The target is the UPF0260 protein CML85_06595 from Hyphomicrobiales: MIEKENFWKSKTLKQMTNDEWESLCDGCGKCCLHKLEDIDTGEISVSNVSCMYLDLKTCGCMDYKHRHKNVKDCIKLTPETIDKINWLPNTCSYKLVLNNDDLPDWHHLVSGDKNTIHERGMSVKNFSINEKDIRDVNEYILDWFNNNGSLF

The starting binder is a nanobody, numbered sequentially rather than by an antibody scheme: EVQLVESGGGLVQPGGSLRLSCAASGSTDGVIIKAWYRQAPGKGRELVAGIAKNGDLKYADSVKGRFTISRDNAKNTLYLQMNSLRPEDTAVYYCAFYDRDRPRGLTRLYWGQGTLVTVSS

Here is the predicted structure of the unmutated complex.
């Protein structure tokens, strides 16, 4: 049997099937955290507060099919727009493949196990708090970004 | 895209008052927090007061009871009333808007140019 080169090494993002595209996500959950971009400096700060639809046990969306109906500003990642999104984490699989970098050994396509990312501490599992559990999410985010009197 | 312009800074004697204004232009529909910050010479920028979209207020301990943040949504303007001013209130004061915009989970922090407040006899 001739082994095929892995699709993320042999294909551009635009050449991937929908199933290949969707499987490339490492399930880190970082894109579902509340983030702050300082428009003047371009610096990105990340809070520990997740979207209300993030399942903190799996780091997956509870209703992925309807995510854009449930959250109107939920990001839609496409091969055409991915390179314009400057706030994706450095470990994001789409960013890695775009830059011709290897997938890390904890990525499920390499390890064969979707839990390895969590065991290695590379996901938001056990880090984040769901926004549904916060009475005033805006005040919490303000306090988070201004803790110890420093915004950045 | 949000643009912020502060005004109302100046020289004032200790015990005096000033009212700062921040005029906003552009769409502010996604703004979740409006705030005043200040930066004294040689210091980092610090939160002075904030007002959330729902009206909740936050003040730095050093200004509680002396400063009042308020807003006029019709004029798209944020205010800071500063009473009983002290020399340690001397700083450049910045307006800041937290605009929750796309992509999901990203809040953008916009700054004004700053307005200088000097409290000195």

Every structure and outcome described here is a computed prediction, untested in the laboratory.

Problem: What is the expected binding outcome of the binder mutation R100Y, in the CDR3 loop, relative to the starting design?

Solution: Binding is likely impaired. Binder Arg100 hydrogen-bonds to target His34, whereas tyrosine only grazes it, and binder Leu106 loses its contact with target Trp87. Either loss could contribute. The starting design remains the current lead.

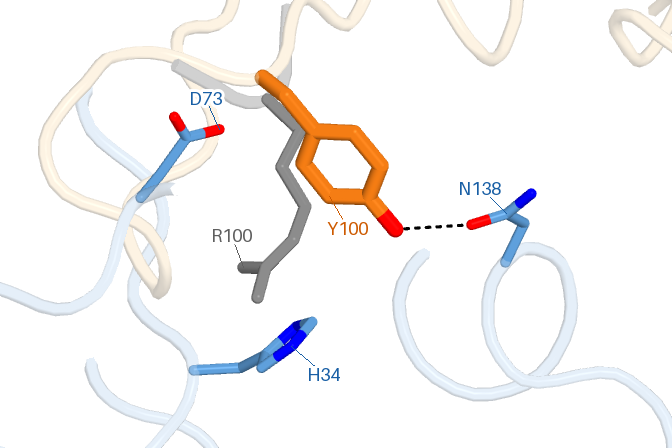
R100Y is shown near target His34, Asp73 and Asn138, with the old side chain gray, the new one orange and target residues blue. Dashes in these pictures mark polar contacts in a single prediction; a bond that most other predictions lack is treated as absent in the text.

Problem: What is the predicted binding outcome of D101E, next along CDR3?

Solution: An improvement. Neither aspartate nor glutamate makes a lasting target contact here, but binder Arg100 gains a hydrogen bond to target Asn138, and binder Arg104 a salt bridge to target Glu131. The longer side chain may act indirectly, by changing how the loop sits. This mutant becomes the current lead.

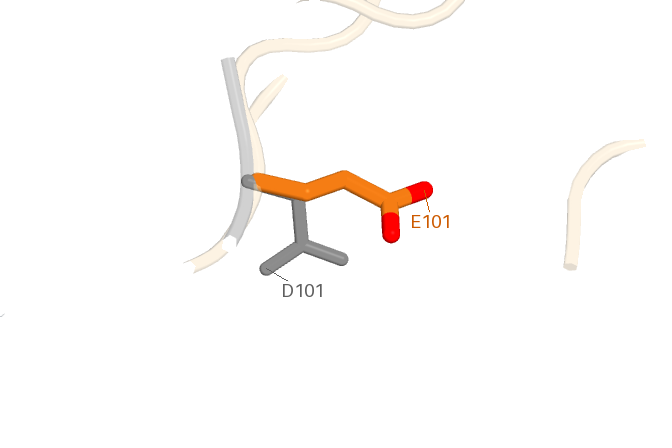
D101E is shown with no target residue near enough to draw.

Problem: Is predicted binding preserved, improved or reduced following the CDR3 charge reversal R104D?

Solution: Preserved. Binder Arg104 lies against target Val71 and Asp73, bonds to the latter's backbone and pairs with target Glu131. Aspartate trades these for a backbone hydrogen bond with target Trp87. Meanwhile, binder Arg100 leaves target Asn138 for a salt bridge with Asp73, which may help compensate. The current lead keeps Arg104.

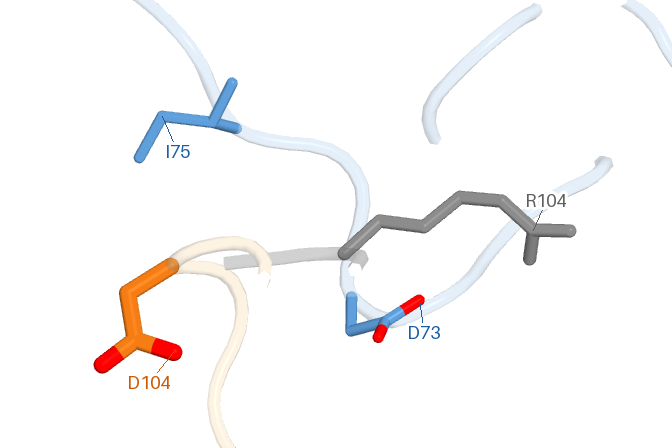
R104D is shown beside target Asp73 and Ile75, with the old binder overlaid on the new pose.

Problem: How is L106G, in CDR3, expected to bind relative to the current lead?

Solution: Probably less well. Binder Leu106 rests against target Lys35 and Trp87, while glycine only brushes the target. The pose shifts, and binder Pro103 loses its hold on target Ile75 and Trp87. Leucine's nonpolar bulk seems to help seat the loop, and it stays.

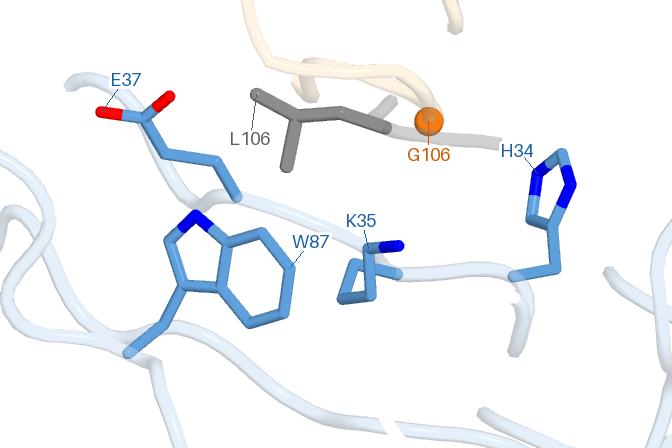
L106G is shown with target His34, Lys35, Glu37 and Trp87.

Problem: What is the modelled binding outcome of L106M?

Solution: A reduction. Methionine meets target Lys35 and Trp87 as leucine does, yet binder Pro103 again parts from target Ile75 and Trp87. Leucine's branched shape may support the loop better than a flexible chain of similar size.

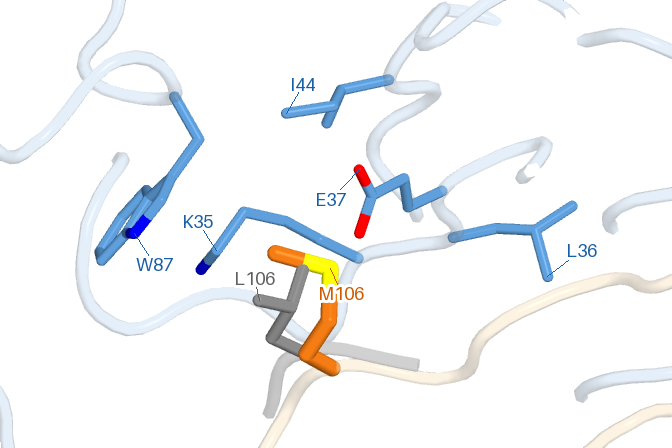
L106M is shown with target Lys35, Glu37, Ile44 and Trp87.

Problem: Does G105I, in CDR3, preserve, improve or reduce predicted binding?

Solution: It improves it. Binder Gly105 offers only a backbone hydrogen bond with target Lys35. Isoleucine keeps that bond and nestles against target Leu33, His34 and Trp87, while binder Arg102 gains a salt bridge to target Asp73. The added nonpolar contact plausibly outweighs the packing that binder Arg104 loses. G105I joins D101E in the current lead.

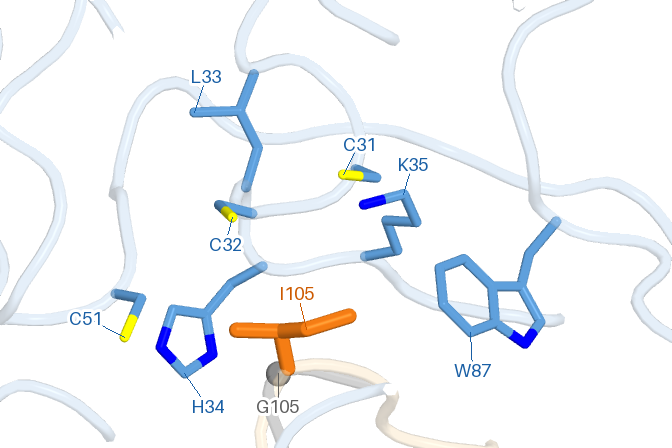
G105I is shown with target Leu33, His34, Lys35 and Trp87.

Problem: What binding is expected from T107I, further along CDR3, relative to the current lead?

Solution: It is likely comparable. Both residues touch target Leu36 and form backbone hydrogen bonds with target Lys35 and Glu37, as neighboring strands do. Both also branch at the beta carbon, which suits an extended backbone. New contacts elsewhere bring no clear advantage, so Thr107 stays.

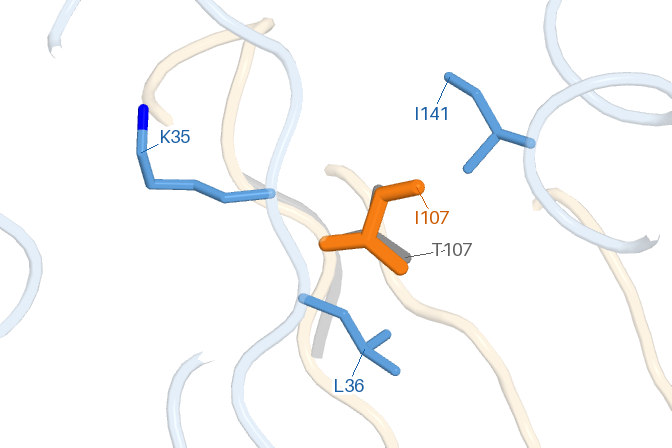
T107I is shown with target Lys35, Leu36 and Ile141.

Problem: What is the computed effect of T107V on binding?

Solution: No meaningful shift. Valine has nearly threonine's shape, with a methyl replacing the hydroxyl, and retains the backbone bonds and the contact with target Leu36. The hydroxyl therefore appears dispensable in this design. The current lead is unchanged.

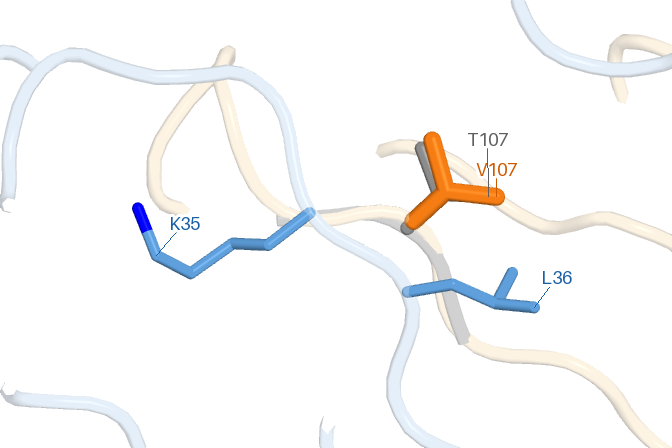
T107V is shown with target Lys35 and Leu36.

Problem: Is modelled binding preserved, improved or reduced following T107Q?

Solution: Sharply reduced. Glutamine maintains the backbone bonds with target Lys35 and Glu37 but gives up threonine's contact with target Leu36. A longer polar side chain without beta branching seems to fit poorly, even with the backbone pairing intact.

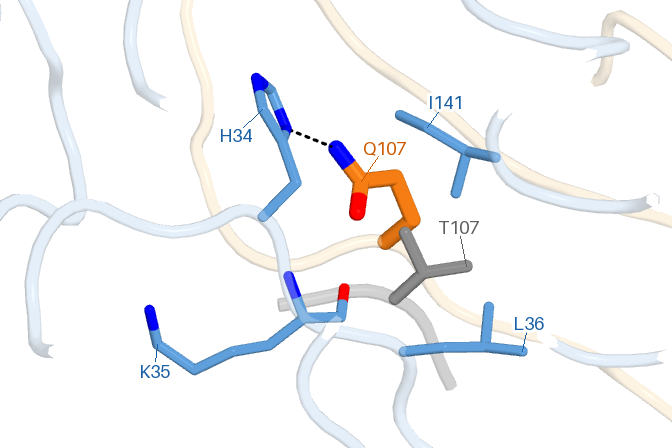
T107Q is shown with target His34, Lys35, Leu36 and Ile141.

Problem: How is L109K, near the end of CDR3, expected to compare with the current lead?

Solution: Binding is likely similar. Like leucine, lysine leans on target Leu36 and pairs with the backbone of target Glu37 and Ile39. Its hydrocarbon stem probably stands in for leucine's side chain. The mutation is not carried forward.

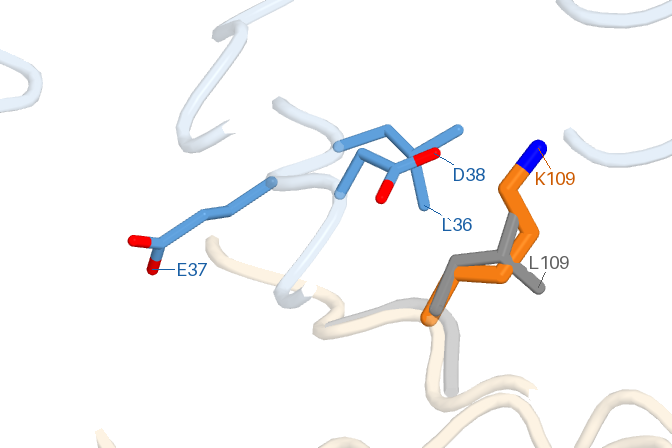
L109K is shown with target Leu36, Glu37 and Asp38.

Problem: What is the predicted binding outcome of T107E?

Solution: A large reduction. Glutamate touches target Lys35 and Leu36 but loses threonine's backbone bond with target Glu37. Farther away, binder Tyr37 loses its hydrogen bond to target Asn146, and binder Tyr98 separates from target Leu142. Since neutral glutamine also fares badly, length and polarity are likelier causes than charge alone.

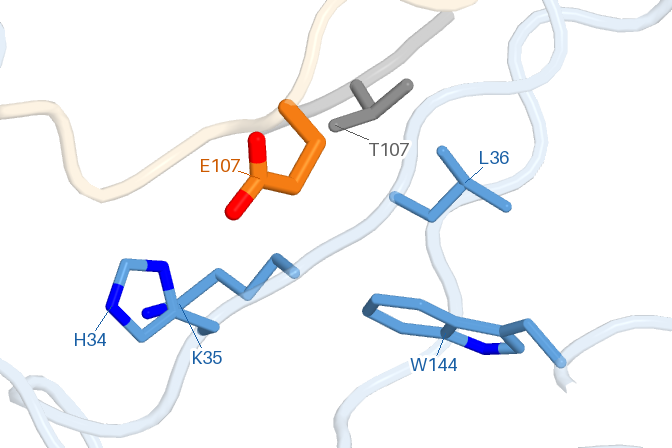
T107E is shown with target His34, Lys35, Leu36 and Trp144.

Problem: Is computed binding preserved, improved or reduced after R100E?

Solution: Preserved. The hydrogen bond from binder Arg100 to target Asn138 disappears, and glutamate finds no stable partner. However, binder Leu47 settles against target Leu142 and Asn146, and binder Tyr98 hydrogen-bonds to that asparagine. These gains, not seen with R100Y, may offset the loss. The current lead keeps Arg100.

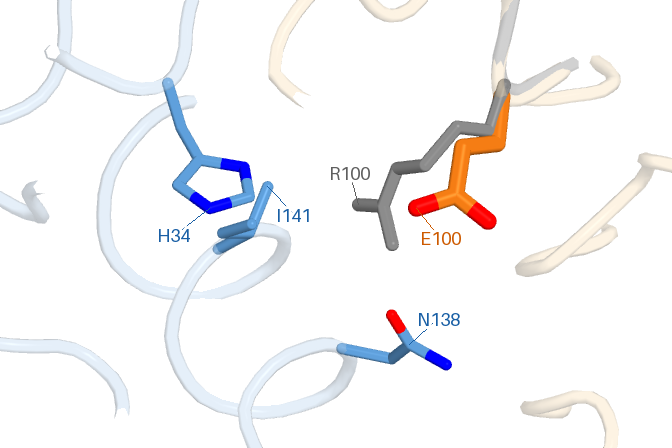
R100E is shown with target His34, Asn138 and Ile141.

Problem: What is the expected binding outcome of I105P relative to the current lead?

Solution: Binding is likely weakened. Proline retains the backbone bond with target Lys35 and touches target His34 and Cys51, but lacks isoleucine's contacts with target Leu33 and Trp87. Binder Pro103 also loses that tryptophan. The compact ring may cover too little of this nonpolar patch.

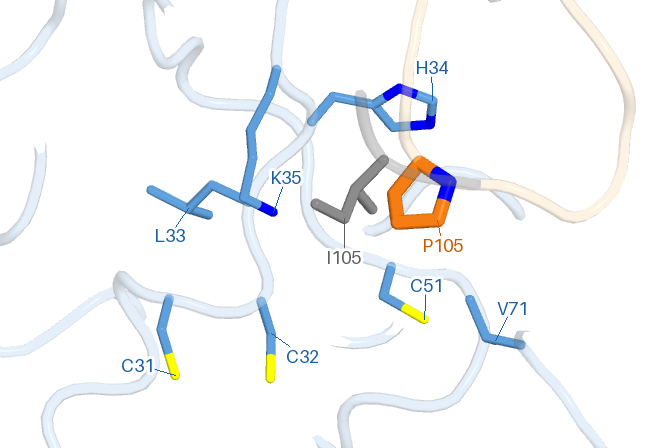
I105P is shown with target Leu33, His34, Lys35 and Cys51.

Problem: What does I105K do to predicted binding?

Solution: It reduces it. Lysine forms a salt bridge with target Glu131 but forfeits the packing against target Leu33 and Trp87. Binder Arg102 and Arg104 also lose their salt bridges. The new charge seems to take over Arg104's partner at the cost of nonpolar contact, and Ile105 stays.

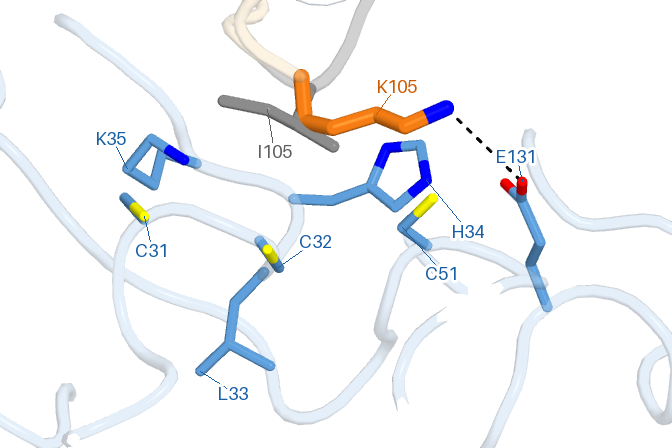
I105K is shown with target Leu33, His34, Cys51 and Glu131.

Problem: Is modelled binding preserved, improved or reduced following R104Y?

Solution: Improved. In the current lead, binder Arg104 offers only a salt bridge to target Glu131. Tyrosine hydrogen-bonds to that glutamate, fits against it and target His34 and Val71, and pairs with the backbone of target Asp73. Binder Ile105 also reaches target Ile75. A ring with a polar tip appears to suit this mixed surface. The current lead now carries D101E, R104Y and G105I.

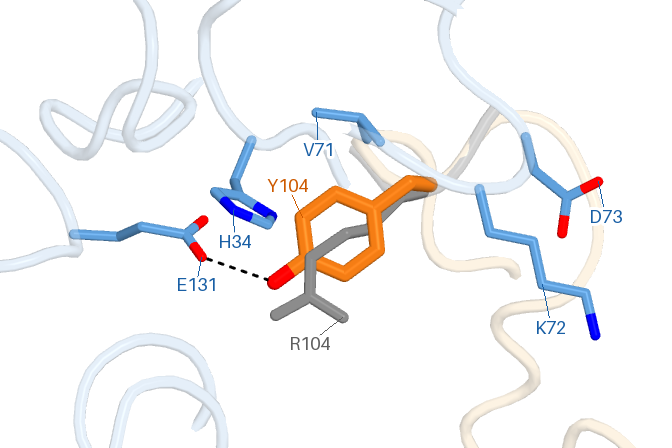
R104Y is shown with target His34, Val71, Asp73 and Glu131.

Problem: With binder Tyr104 in place, how is T107I expected to compare with the current lead?

Solution: Binding is likely impaired. Isoleucine keeps threonine's contacts and adds target Ile141, but binder Arg102 loses its salt bridge to target Asp73, and binder Pro103 comes away from target Ile75 and Trp87. The same mutation is neutral alongside Arg104, so the loop may now be less tolerant of extra bulk. Thr107 stays.

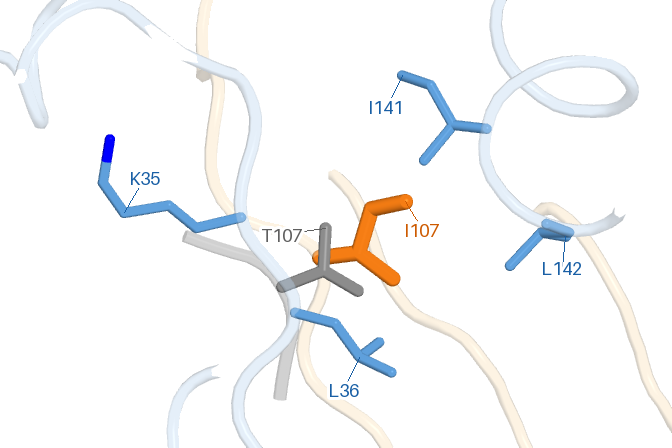
T107I is shown with target Lys35, Leu36, Ile141 and Leu142.

Problem: What is the predicted binding outcome of I105P next to binder Tyr104?

Solution: A reduction. Proline keeps the backbone bond and touches target Cys32, Leu33 and His34, but misses isoleucine's packing against target Lys35, Ile75 and Trp87. Binder Tyr104 also rearranges its contacts. Losing target Trp87 is common to every replacement of Ile105 tried, making it a plausible cause.

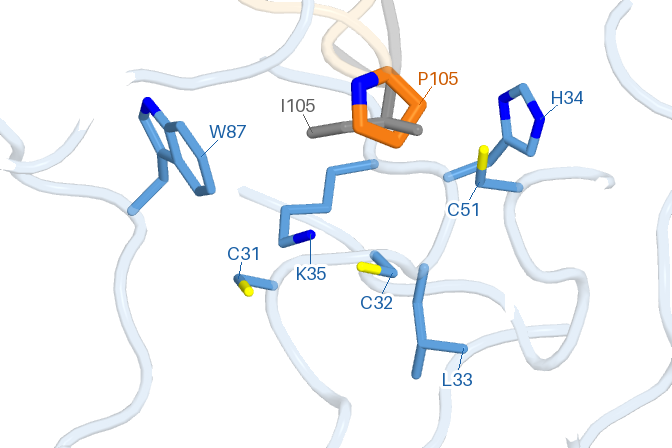
I105P is shown with target Cys32, Leu33, His34 and Trp87.

The best design overall carries D101E, R104Y and G105I, and is predicted to bind far better than the start, with a confidently modelled interface: EVQLVESGGGLVQPGGSLRLSCAASGSTDGVIIKAWYRQAPGKGRELVAGIAKNGDLKYADSVKGRFTISRDNAKNTLYLQMNSLRPEDTAVYYCAFYDRERPYILTRLYWGQGTLVTVSS

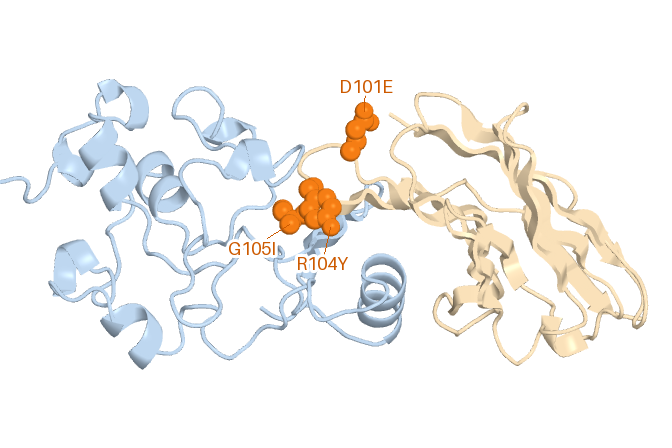
The final complex is shown with the target pale blue, the binder pale orange and the side chains that differ from the start as orange spheres.

The predictions favor a binder whose CDR3 runs along the target strand, with binder positions 105, 107 and 109 bonding to the backbone of target Lys35, Glu37 and Ile39. They favor tyrosine at binder position 104 for target His34, Val71 and Glu131, then isoleucine at 105 and leucine at 106, which join binder Pro103 around target Trp87. Binder position 107 does best with a small beta-branched residue such as threonine, and glutamate at 101 seems to help indirectly. The binder tolerates lysine at 109 and glutamate at 100.

Other modelled contacts are never probed by mutation. Binder Ile32, Ile33, Tyr37, Lys58 and Tyr98 meet the target's helical surface from Asn138 to Asn146, while binder Arg108, Tyr110 and Trp111 engage target Glu37 to Asp40.

The predictions disfavor long polar side chains at binder position 107 most strongly. They also advise against isoleucine there once Tyr104 is present, proline or lysine at 105, glycine or methionine at 106, and tyrosine at 100.